# Designing a minibinder around a loop tryptophan

A tryptophan sits on a loop of a cyclophilin-like fold protein from an unclassified Halobacteriovorax, with several tyrosines and a pair of glutamates nearby. That patch is the site for a helical minibinder of 77 residues. All structures and binding outcomes here come from computation, and none has been measured.

Target sequence: MKIRIKVDDLEFEGILENTKVVNQLPLEVDVEDYASNEKIFYLTKKLSMEDEPAGYKPRVGDICYYSPWGNVAIFYKDFSYSTGLIKLGEITENVDKIKNIKNSKLKIEIIE

Starting binder: NKFKAYLENFGGFDPEEVEEVFEAFREYIKENPSEFEDGVKGQKAARRFMEEHLDIKDKELFLALDRALGLVWQELQ

Predicted complex (target, then binder):
Amino acid sequence: MKIRIKVDDLEFEGILENTKVVNQLPLEVDVEDYASNEKIFYLTKKLSMEDEPAGYKPRVGDICYYSPWGNVAIFYKDFSYSTGLIKLGEITENVDKIKNIKNSKLKIEIIE
Amino acid sequence: NKFKAYLENFGGFDPEEVEEVFEAFREYIKENPSEFEDGVKGQKAARRFMEEHLDIKDKELFLALDRALGLVWQELQ
């Protein structure tokens, strides 16, 4: 499924390959930087980990969900394999601008 | 145990030190139950725990520990 993400004057397109989050979209949430590695925001309803792999090794541009804390993470740096992390999809346009997202309101919606 | 194996694979932590950190974190949760009512509060409280009780300068180690503490908290639920 195609998605659009908007934060201030920045706009991104992406794909969701895992659709468990889809029924919570559209969302408007606070986004913040975490550890100079990823941009995070929280879901109000946790995703089910049923049938998901135990963990994932994230790459730049990945959109992931971290089940212990209940947050989505959008990566602008790679990181090591993380137990409890699942891939939801990836950013496809303007990946190099993810690092420039400021702590602000993030809007995410399906566009197909 | 999957969160111990995670930190051992990442490096930079001695297994004995990891267990001491996990025990201290479990005590921190017991002493601060209102800070761990949900994942939003819990992650922010875990950040404070690391900043106040540990001297981690390496951002990769900080993030690795944040993930491990999330697993510890999730197992207590």

Each variant adds substitutions to the current lead, the best design so far, and is compared with it. Residues belong to the binder unless marked as the target's.

## 1. A5E/Y6E/Q43H/L71N

A5 has no steady contact, and Y6 rests on target Y81 and S82. Q43 hydrogen-bonds to target Y42 and touches target W69, while L71 lies against target P68 and T83. If the starting binder acquires these substitutions, which way does predicted binding move?

Upward, and this becomes the current lead. H43 hydrogen-bonds to target Y34 and Y42, E6 to target T83, and N71 to target Y66 and the T83 backbone. E5 stays uninvolved. Polar groups seem to suit this hydroxyl-rich surface, though no single substitution can take the credit.

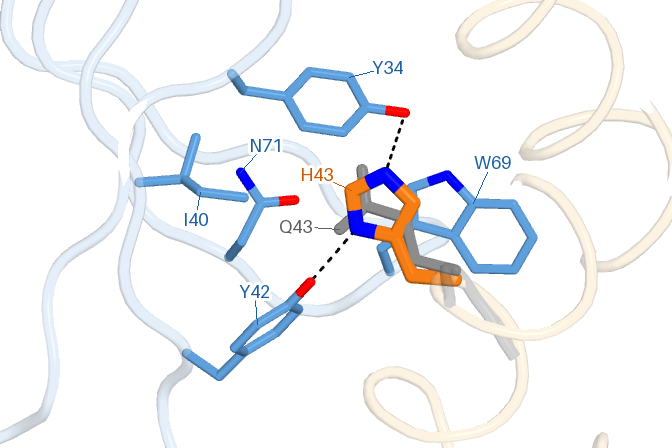
Q43H beside target Y34, Y42 and W69, with the old side chain gray, the new one orange and the target's residues blue. Only one of the repeated predictions is pictured each time, with dashes for its possible hydrogen bonds; the text counts only contacts that most of the models share.

## 2. E6R/A46D

On helix 1, E6 touches target Y81 through T83, while helix 4's A46 sits against target W69. Could these substitutions cost the binder some grip?

Yes, the predicted grip loosens sharply. R6 retains only a hydrogen bond to target T83. D46 still meets target W69, but D66 loses its bond to that tryptophan. A carboxylate pressed against the ring may be costly.

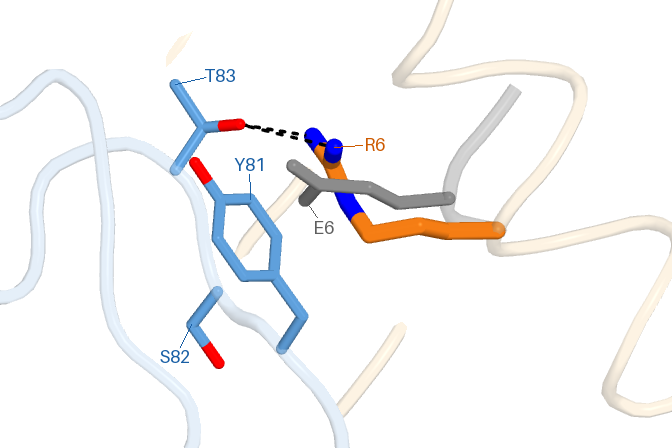
E6R near target Y81, S82 and T83.

## 3. F10N/G39R/G42L/N71D

F10 lies by target F79, helix 4's G39 and G42 graze target W69, and N71 bonds to target Y66 and T83. How does this set rate as a modification?

Very harmful, most likely, and the model cannot place the binder reliably. Large side chains replacing the glycines may crowd the tryptophan's loop, but the lost aromatic ring or the new acid could also matter.

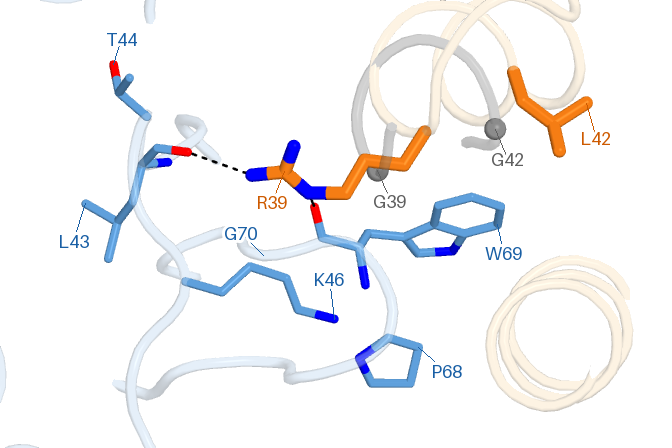
G39R and G42L near target K46, P68 and W69.

## 4. E6H/H43N/A68F/L69F

E6 bonds to target T83, and H43 bridges target Y34 and Y42. On helix 5, A68 brushes target Y66 and L69 brushes target W69. How does this variant compare with the current lead?

It falls far short in predicted affinity, with no dependable binding geometry. Asparagine may be too short to replace the histidine bridge, and F68 may lack room; the causes cannot be separated.

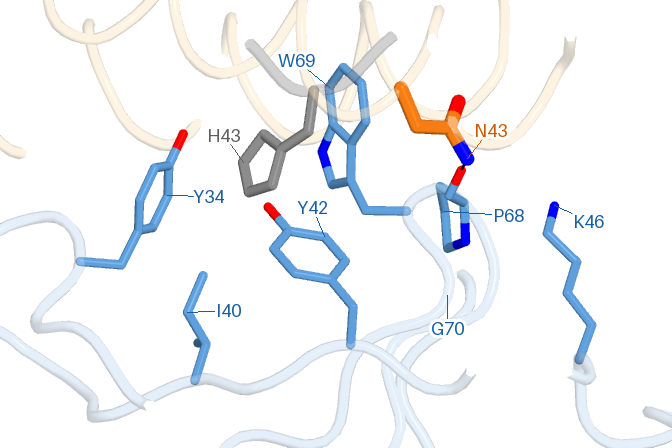
H43N near target Y34, Y42 and W69.

## 5. E6S/H43F

E6 again gives up its place by target T83, and H43 its place among target Y34, Y42 and W69. Is predicted binding stronger or weaker?

Much weaker, and the binder's position becomes uncertain. Phenylalanine keeps a ring but lacks histidine's nitrogens, so it cannot hydrogen-bond to the tyrosine hydroxyls. That is a plausible cause, although serine's shorter reach may contribute.

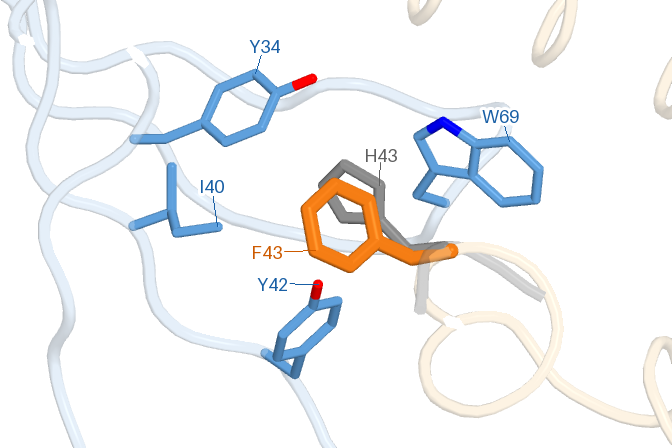
H43F near target Y34, Y42 and W69.

## 6. G70I/W73Y

On helix 5, G70 skims target Y66, P68 and W69, and W73 leans on the latter two. Which direction does predicted affinity take?

Steeply downward, with no trustworthy complex. Glycine lets a helix approach a surface closely, so a branched isoleucine could hold it away. This variant alone cannot clear the tyrosine, however.

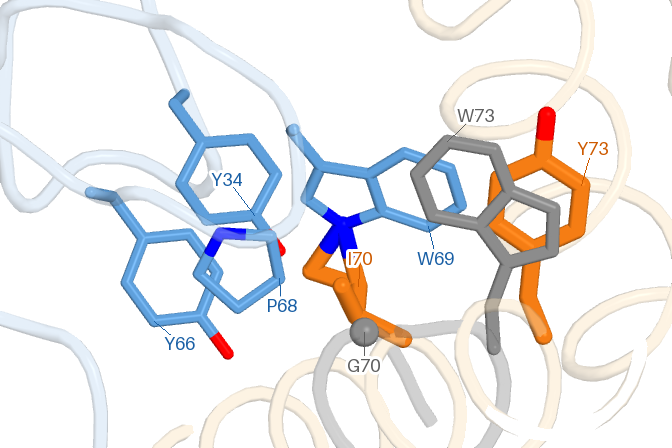
G70I and W73Y near target Y66, P68 and W69.

## 7. K2M/W73Y

K2 only just reaches target T83, while W73 covers target P68 and W69. Suppose the current lead takes on this pair: where does predicted binding go?

Up, giving a new current lead. M2 remains peripheral, and Y73 keeps contact with target W69 but leaves P68. The contacts do not explain the gain. Still, tyrosine is tolerated here, which points to G70I as the previous variant's problem.

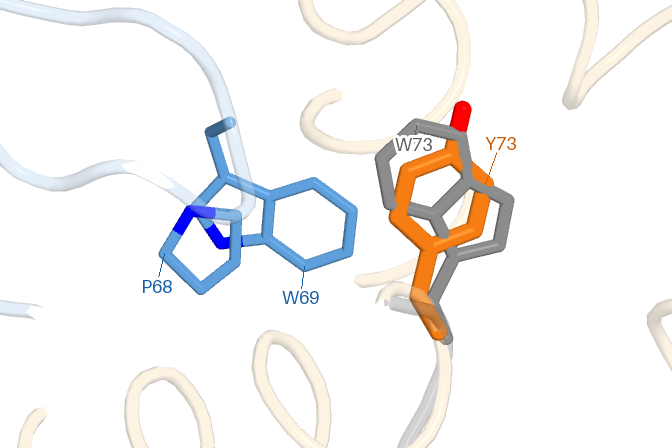
W73Y beside target P68 and W69.

## 8. M2I/G70A

M2 is in faint contact with target T83, as G70 is with target Y66, P68 and W69. Could this pair loosen the binder's hold?

No, the predicted hold stays about the same, and the current lead remains. I2 has no steady contact. A70 fits against all three of the glycine's neighbours, while N71 loses its bond to target Y66. There seems to be room for a methyl group, with no net reward.

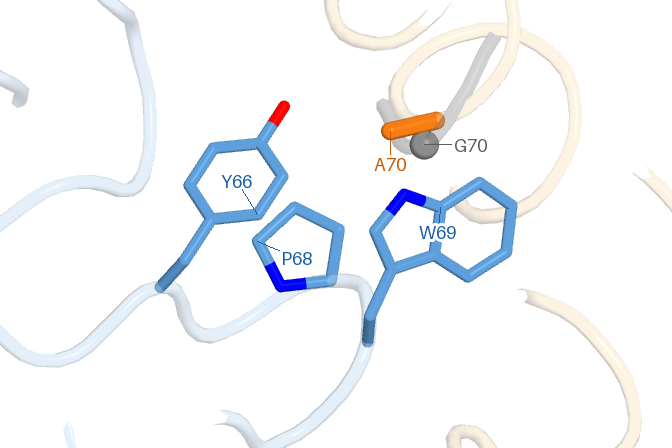
G70A beside target Y66, P68 and W69.

## 9. F3N/E6M

F3 grazes target T83, while E6 hydrogen-bonds to it and touches target Y81. Are these helix 1 substitutions beneficial, harmful or neutral?

Neutral, most likely, so neither is kept. Both new residues lack steady target contact, and F10 slips off target F79. The bonds from E6 thus appear dispensable, shifting suspicion toward its companion substitutions in variants 2, 4 and 5.

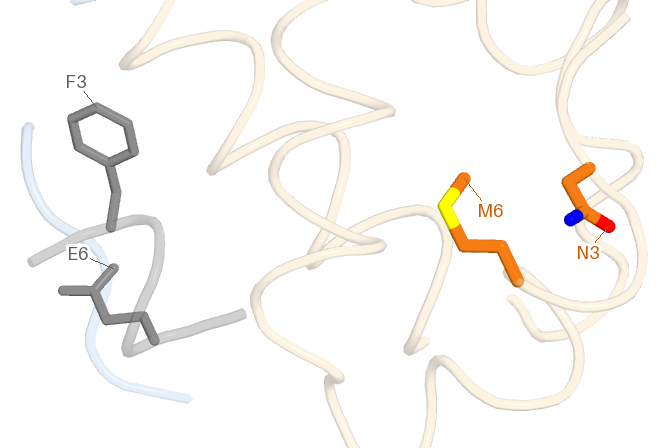
E6M and F3N, with the old binder laid onto the new pose and no target residue close enough to draw.

## 10. L63Y/R67I

Helix 5's L63 nestles among target Y34, A35, N37, E38 and F79. R67 forms a salt bridge with target E38 and hydrogen-bonds to target S82. How does predicted affinity compare with the current lead's?

It is far lower. Y63 gains a hydrogen bond to target E38, but I67 loses both the salt bridge and the serine bond. H43 also lets go of target Y34. A neutral hydroxyl is probably a poor replacement for arginine's charge, and the larger ring may disturb the fit.

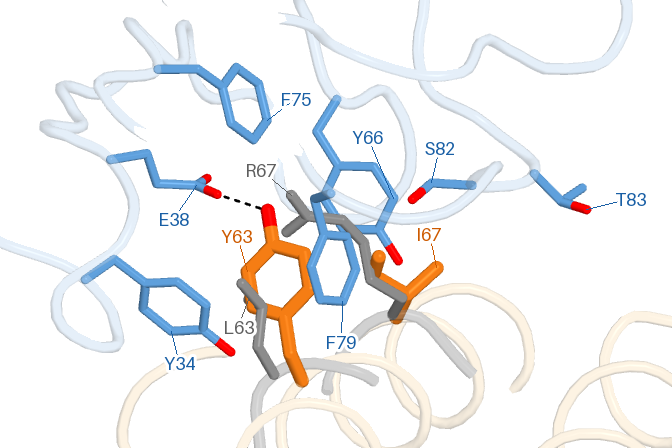
L63Y and R67I near target Y34, E38, F79 and S82.

## 11. F25W/R47V/D66E/Y73F

F25 brushes target W69 and Y73 rests on it. R47 pairs with target E32 and bonds to target Y42, while D66 bonds to target Y34 and W69. Stronger or weaker?

Weaker, by prediction. W25, E66 and F73 largely preserve their predecessors' contacts, whereas V47 merely grazes target Y34. The missing arginine, with its salt bridge and hydrogen bond, is the likeliest explanation.

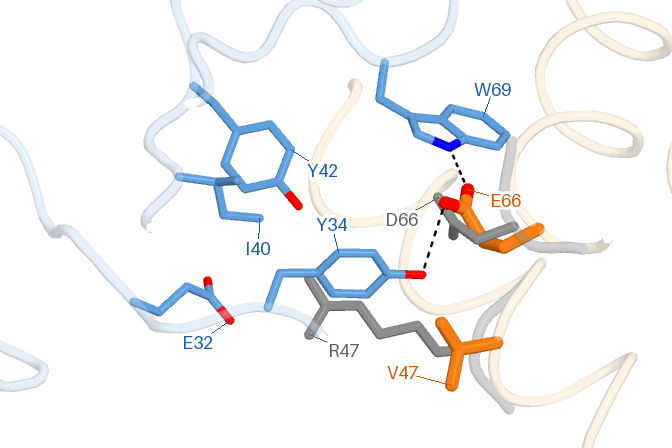
D66E and R47V near target E32, Y34, Y42 and W69.

## 12. H43F/R47E/K59L/R67Q

H43 links target Y34 and Y42, K59 bonds to target S36, and R47 and R67 pair with target E32 and E38. Which way does computed affinity move?

Far downward, leaving no reliable placement. The set removes both salt bridges, strips out hydrogen-bonding groups and puts an acid where target E32 could repel it. Any of these might be responsible.

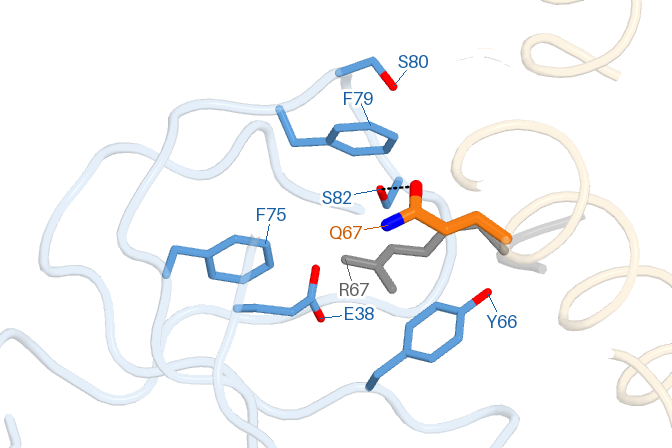
R67Q near target E38, Y66 and S82.

## 13. A64E/L69F

On helix 5, A64 lightly touches target F79, and L69 does the same to target W69. If the current lead gains this pair, where does predicted binding head?

Probably nowhere, and neither is kept. E64 lies against target F79 and bonds to target S80, while F69 stays marginal. Lost contacts from E6 and F10 may offset the gain. L69F now looks an unlikely culprit in variant 4.

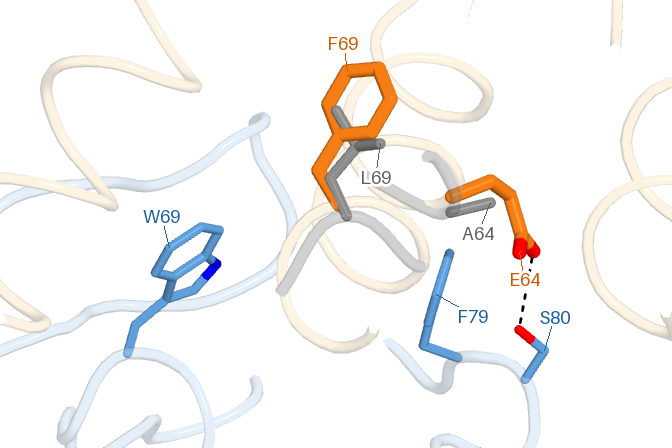
A64E and L69F near target W69, F79 and S80.

## 14. E31D/V40K

E31, on helix 2, has no steady target contact. V40, on helix 4, rests against target Y42. Might these substitutions cost some grip?

No, the predicted grip tightens, and this becomes the current lead. D31 stays out of the interface, and K40 still lies on target Y42. Elsewhere, E6 settles against target S82 and T83, and A64 against target F79. Lysine's long chain may suit the ring, but the contacts reveal no clear cause.

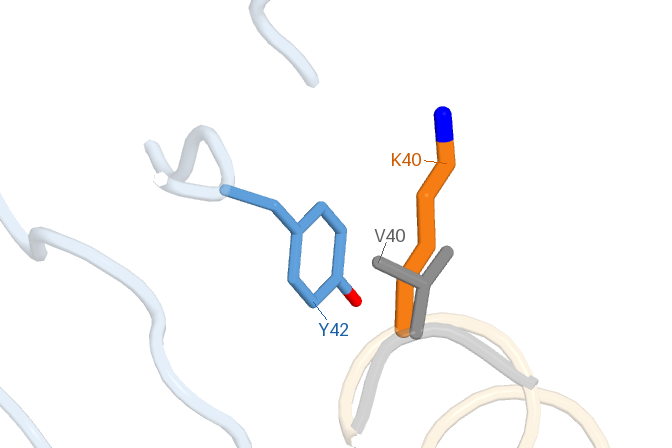
V40K beside target Y42.

## 15. F3L/G39H/R47V/R67I

F3 skims target T83, and G39 skims target Y42, P68 and W69. R47 and R67 supply the salt bridges to target E32 and E38. How should this combination be rated?

Strongly harmful, in the model. L3 has no steady contact, while H39 bonds to the target L43 backbone and touches target K46, W69 and G70. V47 and I67 keep nonpolar contacts, but both salt bridges vanish, which probably outweighs anything H39 adds.

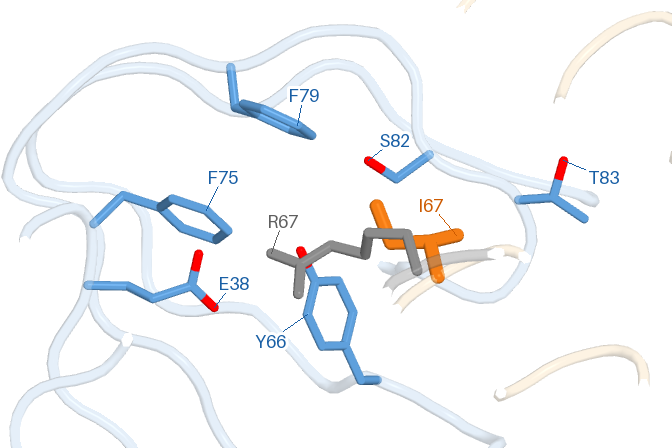
R67I near target E38, Y66 and S82.

## 16. G39H/H43Y

G39 passes close to target W69, and H43 hydrogen-bonds to target Y34 and Y42. How does this variant measure up to the current lead?

Its predicted affinity trails by a wide margin. H39 again reaches the target L43 backbone. Y43 touches target Y42 and W69 without either of the histidine's bonds, and K40 leaves target Y42. Tyrosine may be too long for the bridge, or bulk at 39 may displace the helix.

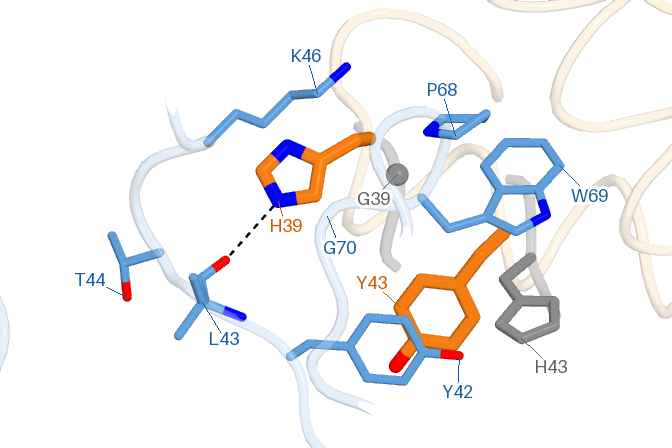
H43Y and G39H near target Y42, L43, K46 and W69.

## 17. G42F/R47Y

G42 makes slight contact with target W69, while R47 engages target E32, Y34 and Y42. Is this variant expected to bind more strongly or more weakly?

Much more weakly. F42 does press against target W69, and Y47 against target Y34, but the salt bridge and the bond to target Y42 disappear. Extra aromatic contact apparently cannot replace the arginine, and F42 may itself crowd the site.

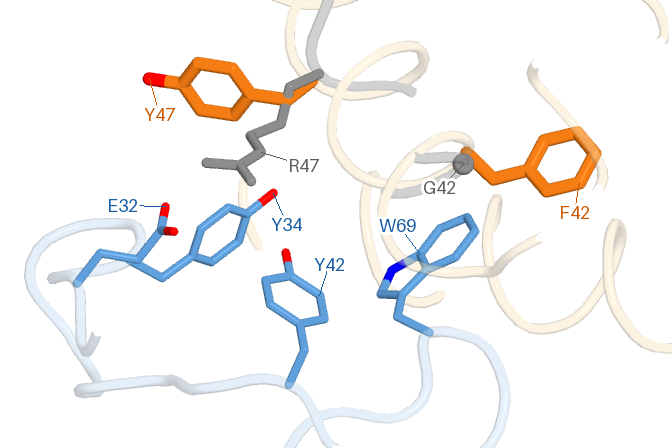
R47Y and G42F near target E32, Y34, Y42 and W69.

## 18. V18A/K40E/A64L/N71P

V18 lies away from the interface, K40 rests on target Y42, and A64 on target F79. N71 bonds to target Y66 and the T83 backbone. In which direction does predicted affinity shift?

Downward. A18 stays uninvolved, and E40 and L64 keep the same partners, but P71 only brushes target Y66 and P68. Proline cannot make asparagine's bonds and may bend helix 5, though the charge reversal at 40 could share the blame.

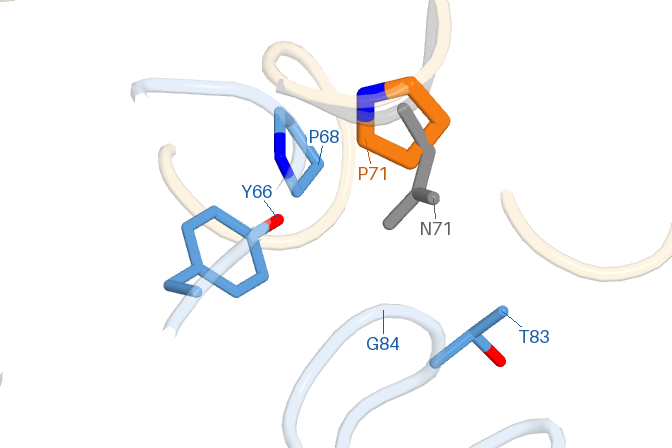
N71P near target Y66, P68 and T83.

## The resulting design

Variant 14 is the best overall, carrying K2M/A5E/Y6E/E31D/V40K/Q43H/L71N/W73Y. It is predicted to bind far better than the starting design, with a confidently modelled interface.

Final binder: NMFKEELENFGGFDPEEVEEVFEAFREYIKDNPSEFEDGKKGHKAARRFMEEHLDIKDKELFLALDRALGNVYQELQ

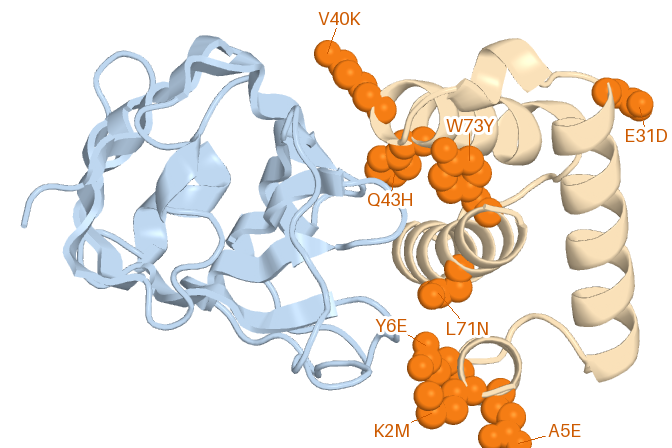
The whole final complex, with the target pale blue, the binder pale orange and the side chains that differ from the start as orange spheres.

## What this target wants

The predictions favor an interface carried by helices 4 and 5. Arginines at 47 and 67 pair with target E32 and E38, and every variant replacing either fares worse. Histidine at 43 bridges target Y34 and Y42, aspartate at 66 bonds to target Y34 and W69, and asparagine at 71 links target Y66 and T83.

Around these polar contacts, the favored design has leucine at 63 between target Y34 and F79, lysine at 40 on target Y42, and tyrosine at 73 on target W69. Positions 3 and 6 on helix 1 look more forgiving.

Near the target's tryptophan loop, the predictions favor small residues: glycine at 39 and 42, alanine at 46, and glycine or alanine at 70. They argue against bulk there, an acid at 46, proline at 71, and trading the histidine or arginines for nonpolar contact. Because the substitutions come in groups, each of these preferences remains an inference.